# Fitting a Minibinder to a Ridge and Its Charged Rim on OmpR

A surface that mixes exposed hydrocarbon with charged side chains poses a double problem: a binder has to cover the nonpolar atoms without cutting nearby polar groups off from water or a partner. The site considered here, on the bacterial DNA-binding dual transcriptional regulator OmpR, was of this kind, with leucines, prolines and a tyrosine set among arginines and acidic residues.

Target sequence: MQENYKILVVDDDMRLCALLERYLTEQGFQVRSVANAEQMDRLLTRESFHLMVLDLMLPGEDGLSICRRLRSQSNPMPIIMVTAKGEEVDRIVGLEIGADDYIPKPFNPRELLARIRAVLRRQANETARRTVTGRGGNCFR

Starting minibinder, 67 residues: QEKEIASEVEIQLYAHAFRALQRMLRRDPGDREARAQWARNMRILRESYSPAEFRRVLRRIRELLRQ

Predicted starting complex, target first:
């Protein structure tokens, strides 16, 4: 079994979080969920994650503010923003501040899974390119 | 080769999404984006499963949406 990717879900919809934890765990991920920025910050001091699924419409500090703050701290963790229906401006702003992808809410679980896998696959490819740029260069000759 | 079978949690996630779309369409029946998302979700379901499993999943979603 390949090493499990670790996913953090930030969303105040408790039922959705419980369902996503079970669903993504069934798909081979390790999953945690938190309801707000304060809980997220406490968790990030103790654990690291390979990807965050971040709801835009959070009570307190919203998802755009969270994303901006993480990027200002040079945190490169991939972020998929979950946007409100019809919020095209929020999608544009989210991409400008460094979100890796977006998905409108309500989302299809298979679509979310596909986007998670695509983002993680892209991250793995970038890591491999850095390794190749270090240039061993002698696997086949 | 195993056929895709929807787990109960996956079905509940689908139902959660369709319930939200249902609420949006009740508030605004002319909401083109919600209709498009409904159609997209339905298309994904149809393409993800065999015809028999698709019918089973839809029946379970309808049951969950009834409250």
């Amino acid at each position: 079994m390949q090493e499990n990717y670790k996913i953090l879900v930030v969303d105040d919809d408790m039922r959705l979080c419980a369902l996503l934890e079970r669903y993504l765990t069934e798909q081979g991920f390790q999953v945690r969920s938190v309801a707000n920025a304060e809980q997220m910050d406490r968790l990030l001091t103790r654990e690291s994650f390979h990807l965050m699924v971040l709801d835009l419409m959070l009570p307190g500090e919203d998802g755009l503010s969270i994303c901006r703050r993480l990027r200002s701290q040079s945190n490169p963790m991939p972020i998929i923003m979950v946007t409100a229906k019809g919020e095209e401006v929020d999608r544009i702003v989210g991409l400008e501040i460094g979100a890796d992808d977006y998905i409108p809410k309500p989302f299809n679980p298979r679509e979310l899974l596909a986007r998670i896998r695509a983002v993680l696959r892209r991250q793995a490819n970038e890591t491999a390119r850095r390794t190749v740029t270090g240039r061993g260069g002698n696997c086949f000759r | 080769q195993e056929k895709e079978i929807a787990s109960e949690v996956e079905i509940q996630l689908y139902a959660h999404a369709f319930r939200a779309l249902q609420r949006m369409l009740r508030r605004d029946p002319g909401d083109r984006e919600a209709r498009a998302q409904w159609a997209r979700n339905m298309r994904i379901l149809r393409e993800s499963y065999s015809p028999a499993e698709f019918r089973r999943v839809l029946r379970r979603i309808r049951e969950l949406l009834r409250q």

All structures and binding outcomes described here were computed, not observed in an experiment.

In the starting model, binder helix 1 ran across target L16, L19, L20 and Y23 and on toward target P106. Binder helix 2 lay beside the target stretch from P104 to E111. Each round altered the working design, meaning the best one so far, and was judged against it.

## The nonpolar patch and the neighboring loop

Round 1 made the change L13Y. Against the working design, this variant lost heavily on predicted affinity. Binder L13, in helix 1, had nestled among target L19, L20, Y23 and P109, an environment suited to an aliphatic side chain. With tyrosine there, the binder could not be placed reliably. The long, rigid ring and its hydroxyl were probably more than the space could accept.

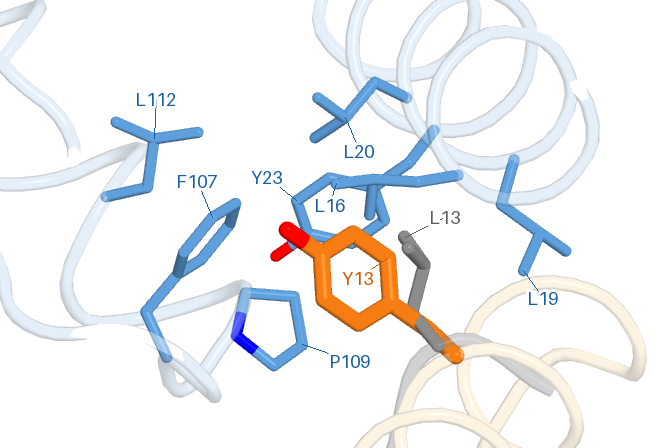
Binder change L13Y among target L19, L20, Y23 and P109, with the old side chain gray, the new one orange and target residues blue. Dashes in these pictures mark polar contacts in a single prediction; the text goes by what most predictions agree on, which may be fewer bonds.

In round 2, the E4P+N41M variant gained predicted affinity. In the loop before helix 1, binder E4 had formed a salt bridge with target R110, which proline only grazed. In helix 2, methionine replaced a hydrogen bond to target N108 with packing against F107 and N108, while binder Q37 acquired a hydrogen bond to the backbone of target P106. The new contacts may have outweighed the lost ones, but neither change was tested alone. Both were carried forward.

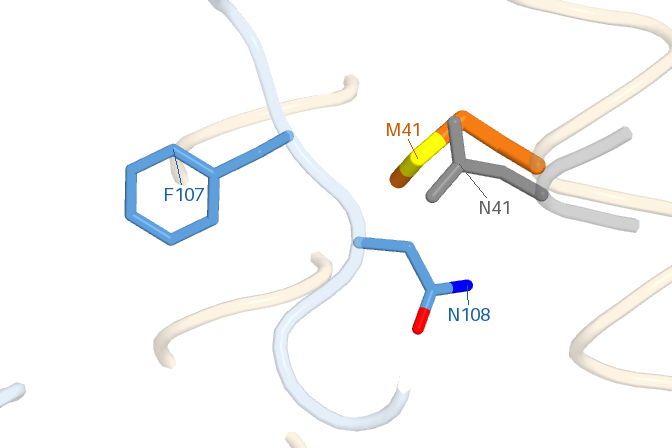
Binder change N41M beside target F107 and N108.

Round 3 brought L13I+R40Y+I44R, and the predicted outcome was a loss in binding. Isoleucine, which branches closer to the backbone than leucine, no longer reached target L20. In helix 2, the salt bridge to target E111 passed from binder position 40 to the new R44, leaving binder Y40 with only a glancing touch on target P106. Any of these rearrangements could have contributed, and none was kept.

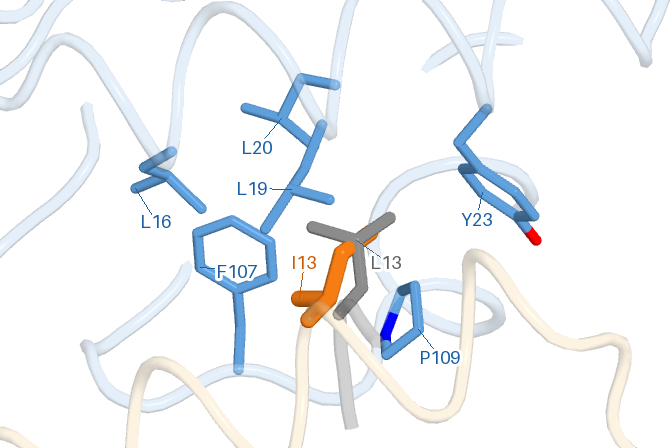
Binder change L13I among target L19, L20, Y23 and P109.

Introduced into the working design in round 4, Y14W produced a gain in modelled binding. Binder Y14, in helix 1, had hydrogen-bonded to target N108 and rested against N108 and P109. Tryptophan gave up the hydrogen bond but extended the packing to target R110. Its broader ring apparently covered the start of this target helix well enough to offset losses elsewhere: the bond from binder Q37 to target P106, and the packing of binder I44 against target N108. W14 joined the working design.

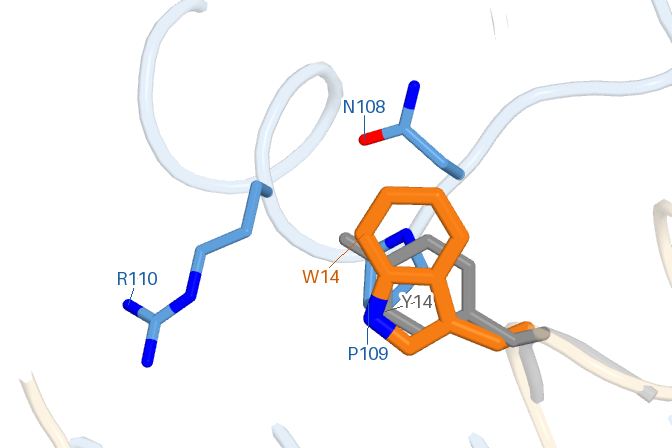
Binder change Y14W against target N108, P109 and R110.

## Along the flanks of both helices

Round 5 tried V9L+E33R+R40G, which was predicted to impair binding severely. Binder V9, in helix 1, had touched target L19, R22 and Y23, and leucine lost L19. In helix 2, R33 found the backbone of target K85, but G40 surrendered the salt bridge to target E111 and offered no steady contact in return. Glycine also tends to loosen helices, a plausible further cost, although the changes could not be separated. All were discarded.

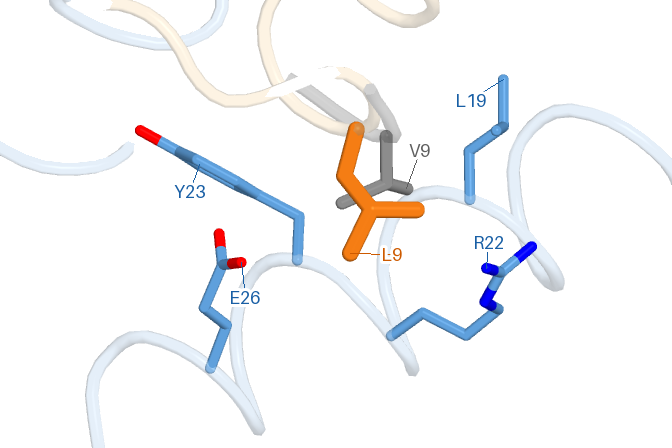
Binder change V9L near target L19, R22, Y23 and E26.

In round 6, H16Y+M24T+Q37R left the computed stability of the complex about unchanged. Tyrosine did the same job in helix 1 as histidine, hydrogen-bonding to target D13 while leaning on target L16. The short T24 lost hold of target K85, and R37 moved from that lysine to hydrogen bonds with the target backbone at K105 and P106. The effects were either small or offsetting, and the working design stood.

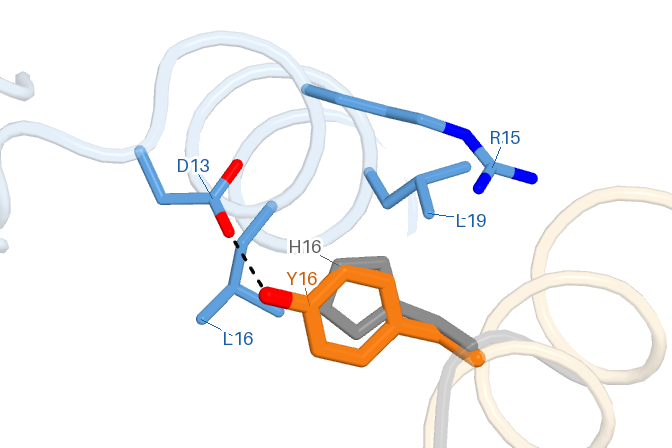
Binder change H16Y beside target D13, R15, L16 and L19.

Round 7 placed R40H+M41N+I44Y in helix 2, and the variant won on predicted affinity. Binder H40 exchanged the salt bridge with target E111 for a hydrogen bond and packing. The restored N41 hydrogen-bonded to target N108 and the backbone of P106, a natural role for an amide facing a loop. Where isoleucine had only brushed target N108, Y44 lay across N108, R110 and E111. Binder A17 and M24 also settled against target P106, although binder E33 came near the like-charged target E87. The three changes shared the credit and were carried forward together.

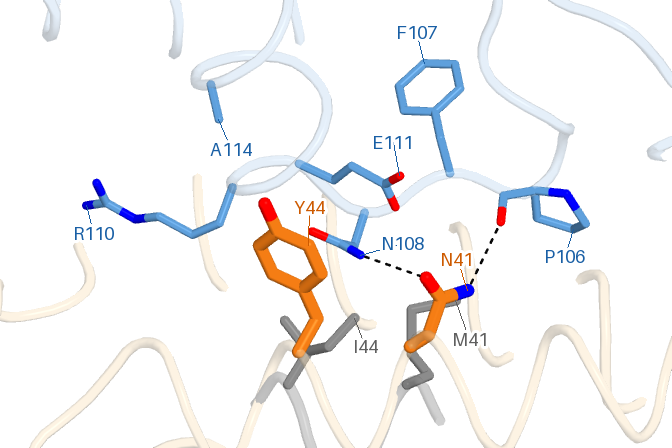
Binder changes M41N+I44Y along target P106, N108, R110 and E111.

## Around target P106 and P109

In round 8, the E10R+L13V variant suffered a large loss of predicted affinity. Binder E10 had lain against target Y23 and P109 and formed a salt bridge with target R110, while binder L13 filled the adjacent nonpolar patch. No dependable binding arrangement emerged for the variant. Arginine would have put a positive charge opposite target R110, and valine would have filled less space, but this round alone could not distinguish those explanations.

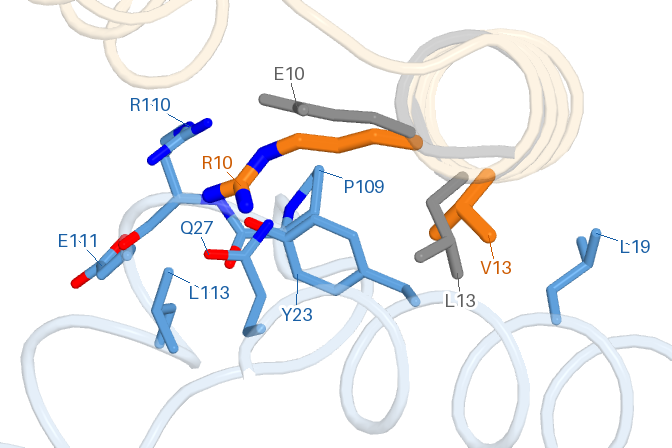
Binder changes E10R+L13V near target L19, Y23, P109 and R110, with the variant laid onto the earlier design's pose.

For A17P+N41S in round 9, the computed outcome was a large loss. Proline still touched target P106, as alanine had, but it lacks the backbone NH that a helix needs and may have distorted helix 1. Serine, shorter than asparagine, lost the hydrogen bonds to target P106 and N108. Binder S48 picked up a bond to N108, yet binder S7, W14 and A20 lost contact with target E26, R110 and P106, respectively, suggesting a broad disturbance.

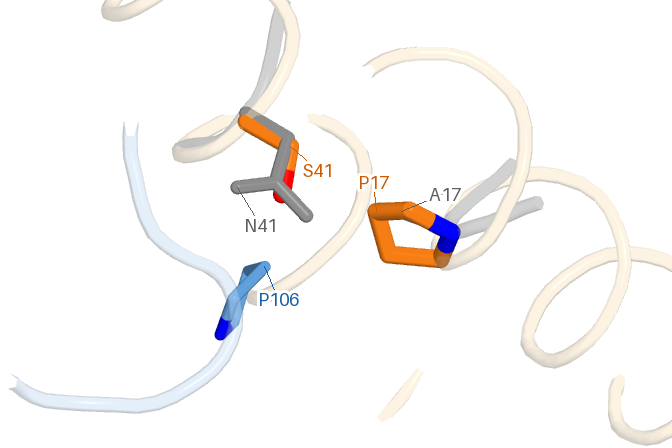
Binder changes A17P+N41S around target P106, with the old binder laid onto the new pose.

Introduced in round 10, L13H+Y44F produced a loss in predicted binding. Histidine remained in the nonpolar patch, gaining target L16 and F107 but leaving Y23. Phenylalanine kept the same target neighbors as binder Y44. The cost of burying a polar imidazole among leucines was a reasonable explanation, though a role for the missing tyrosine hydroxyl could not be excluded.

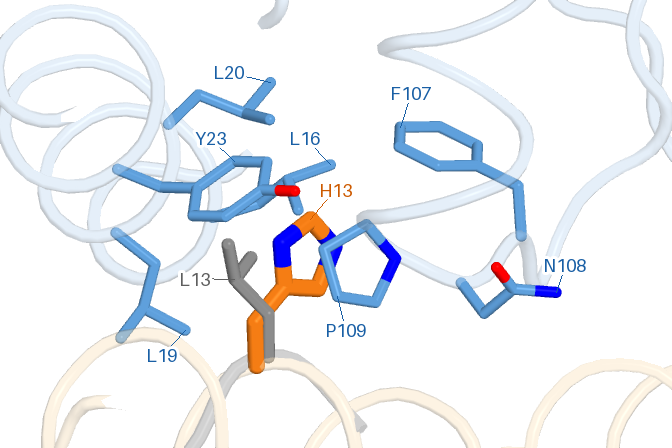
Binder change L13H among target L16, L19, L20, Y23, F107 and P109.

Round 11 tested L21I+E33A, which by prediction probably made no difference to binding. Isoleucine preserved the contact from helix 1 to target P106. Alanine removed the negative charge near target E87 and rested against target K85. Relieving that repulsion brought no evident net benefit, perhaps because water already screened it. The round 7 design remained the working design.

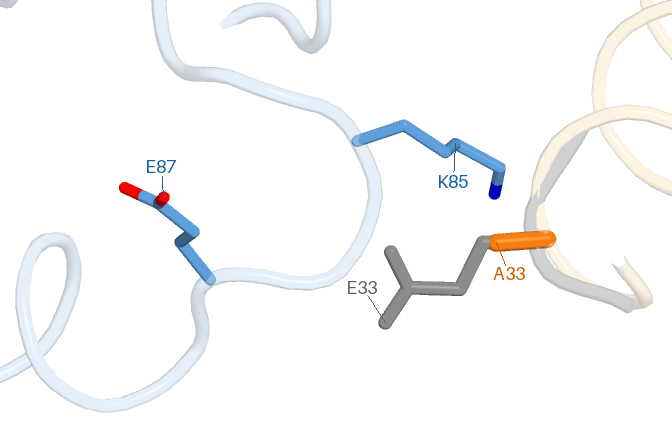
Binder change E33A near target K85 and E87.

In round 12, W14R+H16E greatly destabilized the modelled complex. Of the tryptophan's packing partners, arginine retained only target P109, and it brought a positive charge close to target R110. Binder E16 formed a salt bridge with target R15 but gave up the hydrogen bond to target D13 and the contact with target L16. The new ion pair apparently could not repay the repulsion and the loss of both rings.

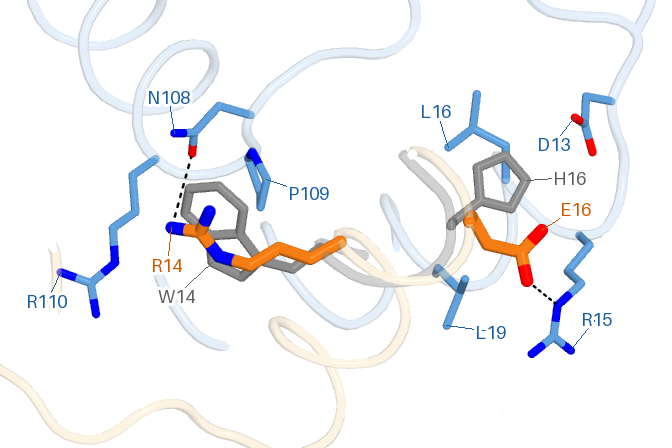
Binder changes W14R+H16E near target D13, R15, L16, P109 and R110.

Round 13 made L13V alone, and the variant tied with the working design on predicted affinity. Valine kept target L19, L20 and P109 but lost Y23, while binder V9 and H16 gained contacts with target E26 and L19, respectively. A smaller aliphatic residue was thus tolerated, though not adopted. This pointed to E10R, alone or in combination with valine, as the source of the loss in round 8.

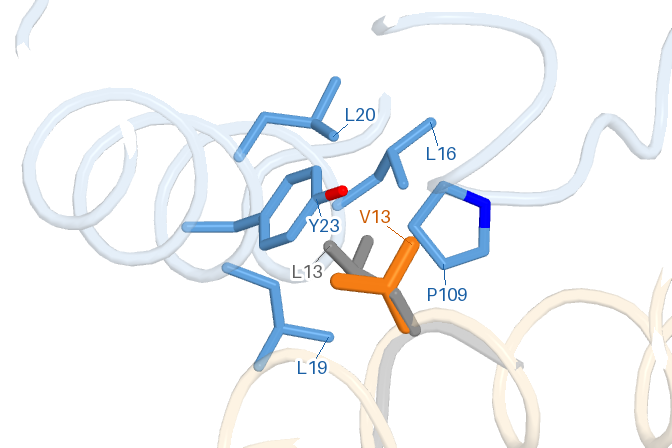
Binder change L13V among target L16, L19, L20, Y23 and P109.

## The exposed backbone and the charged rim

In round 14, the Q37K variant roughly kept its predicted affinity. Binder Q37 had rested on target P104 and hydrogen-bonded to the backbone of P106. Lysine bonded instead to the target backbone at A84 and K105, while binder A17 and M24 lost their packing with target P106, and binder H40 its packing with target E111. Exposed loop carbonyls seemed to offer alternative partners to a flexible donor. Glutamine stayed.

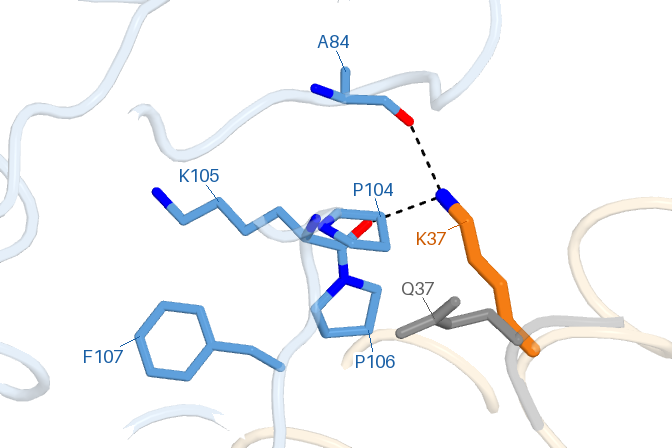
Binder change Q37K near target A84, P104, K105 and P106.

Round 15 put V9Y+E10Q+H16N into helix 1, and the predicted outcome was a steep loss. The variant could not be positioned with confidence, so only the old contacts offered clues. Tyrosine may have crowded the valine's place beside target L19, R22 and Y23. Glutamine removed the charge that had paired with target R110, and asparagine offered less surface than histidine to target R15 and L16.

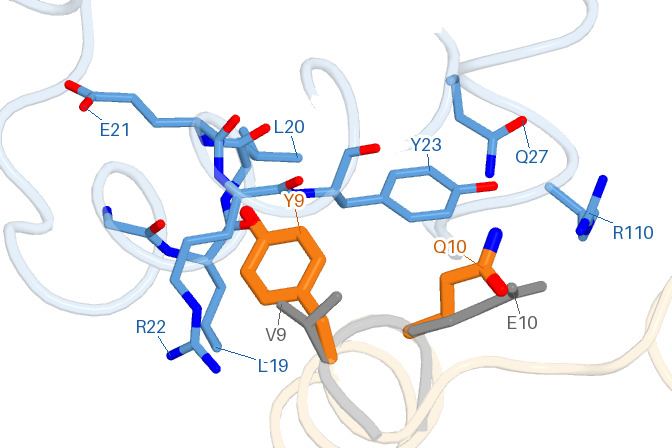
Binder changes V9Y+E10Q near target L19, R22, Y23 and R110, with the variant laid onto the earlier design's pose.

Introduced into helix 2 in round 16, Q37V+H40V+Y44N produced a large loss in computed binding. V37 touched target P106, but its side chain could not hydrogen-bond there. V40 let go of target E111, and N44 scarcely reached target N108, abandoning the surface that tyrosine had covered. Helix 1 both gained and lost contacts. Shorter side chains, perhaps with valine's poor helix propensity, seemed to have weakened the grip of helix 2.

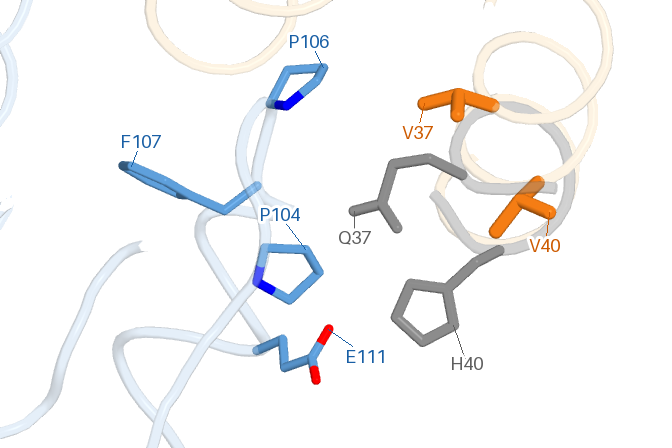
Binder changes Q37V+H40V near target P104, P106, F107 and E111.

Round 17 made the reversion W14Y, which was expected to impair binding sharply. Tyrosine regained its hydrogen bond to target N108 but no longer reached target R110, and the contacts of binder E10 and N41 shifted. As in round 4, the comparison suggested that broad ring packing was worth more here than that hydrogen bond. W14 was retained.

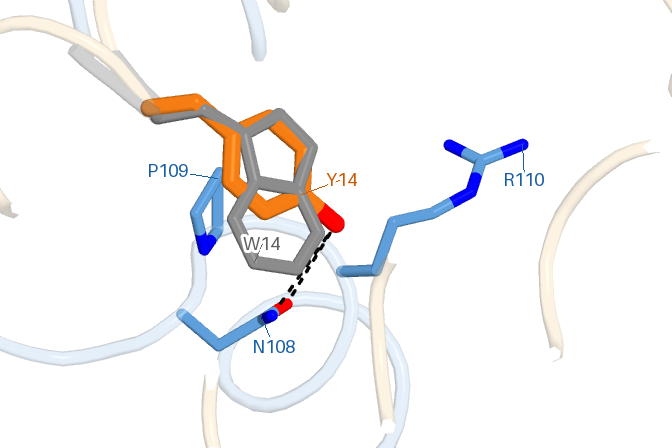
Binder change W14Y against target N108, P109 and R110.

## The interface as a whole

The best design overall was that of round 7, which differed from the start by E4P+Y14W+R40H+I44Y. It was predicted to bind far better than the start, and its interface was modelled with confidence.

Final sequence: QEKPIASEVEIQLWAHAFRALQRMLRRDPGDREARAQWAHNMRYLRESYSPAEFRRVLRRIRELLRQ

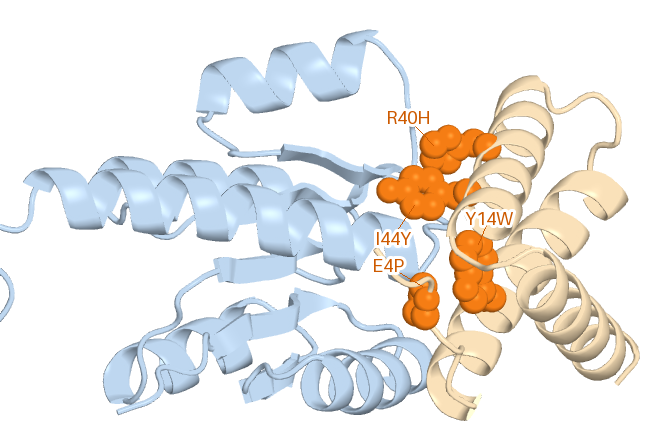
The whole final complex, with the target pale blue, the binder pale orange and side chains that differ from the start as orange spheres.

On binder helix 1, the predictions favored a modest aliphatic residue at position 13, leucine or valine, for the patch around target L19, L20 and P109. They favored tryptophan at 14, the preference most cleanly isolated, and, less directly, glutamate at 10 opposite target R110. The best designs also kept valine at 9, alanine at 17 and a hydrogen-bonding ring at 16 facing target D13.

On helix 2, they favored H40, N41 and Y44 as a set, supplying hydrogen bonds and aromatic cover from target P106 to E111. Binder positions 21, 33 and 37 appeared more forgiving. The features to avoid, several seen only in combination, were bulky or polar rings at 13, positive charges facing target R110, proline or glycine within the helices, and side chains too short to reach the target from 40, 41 and 44.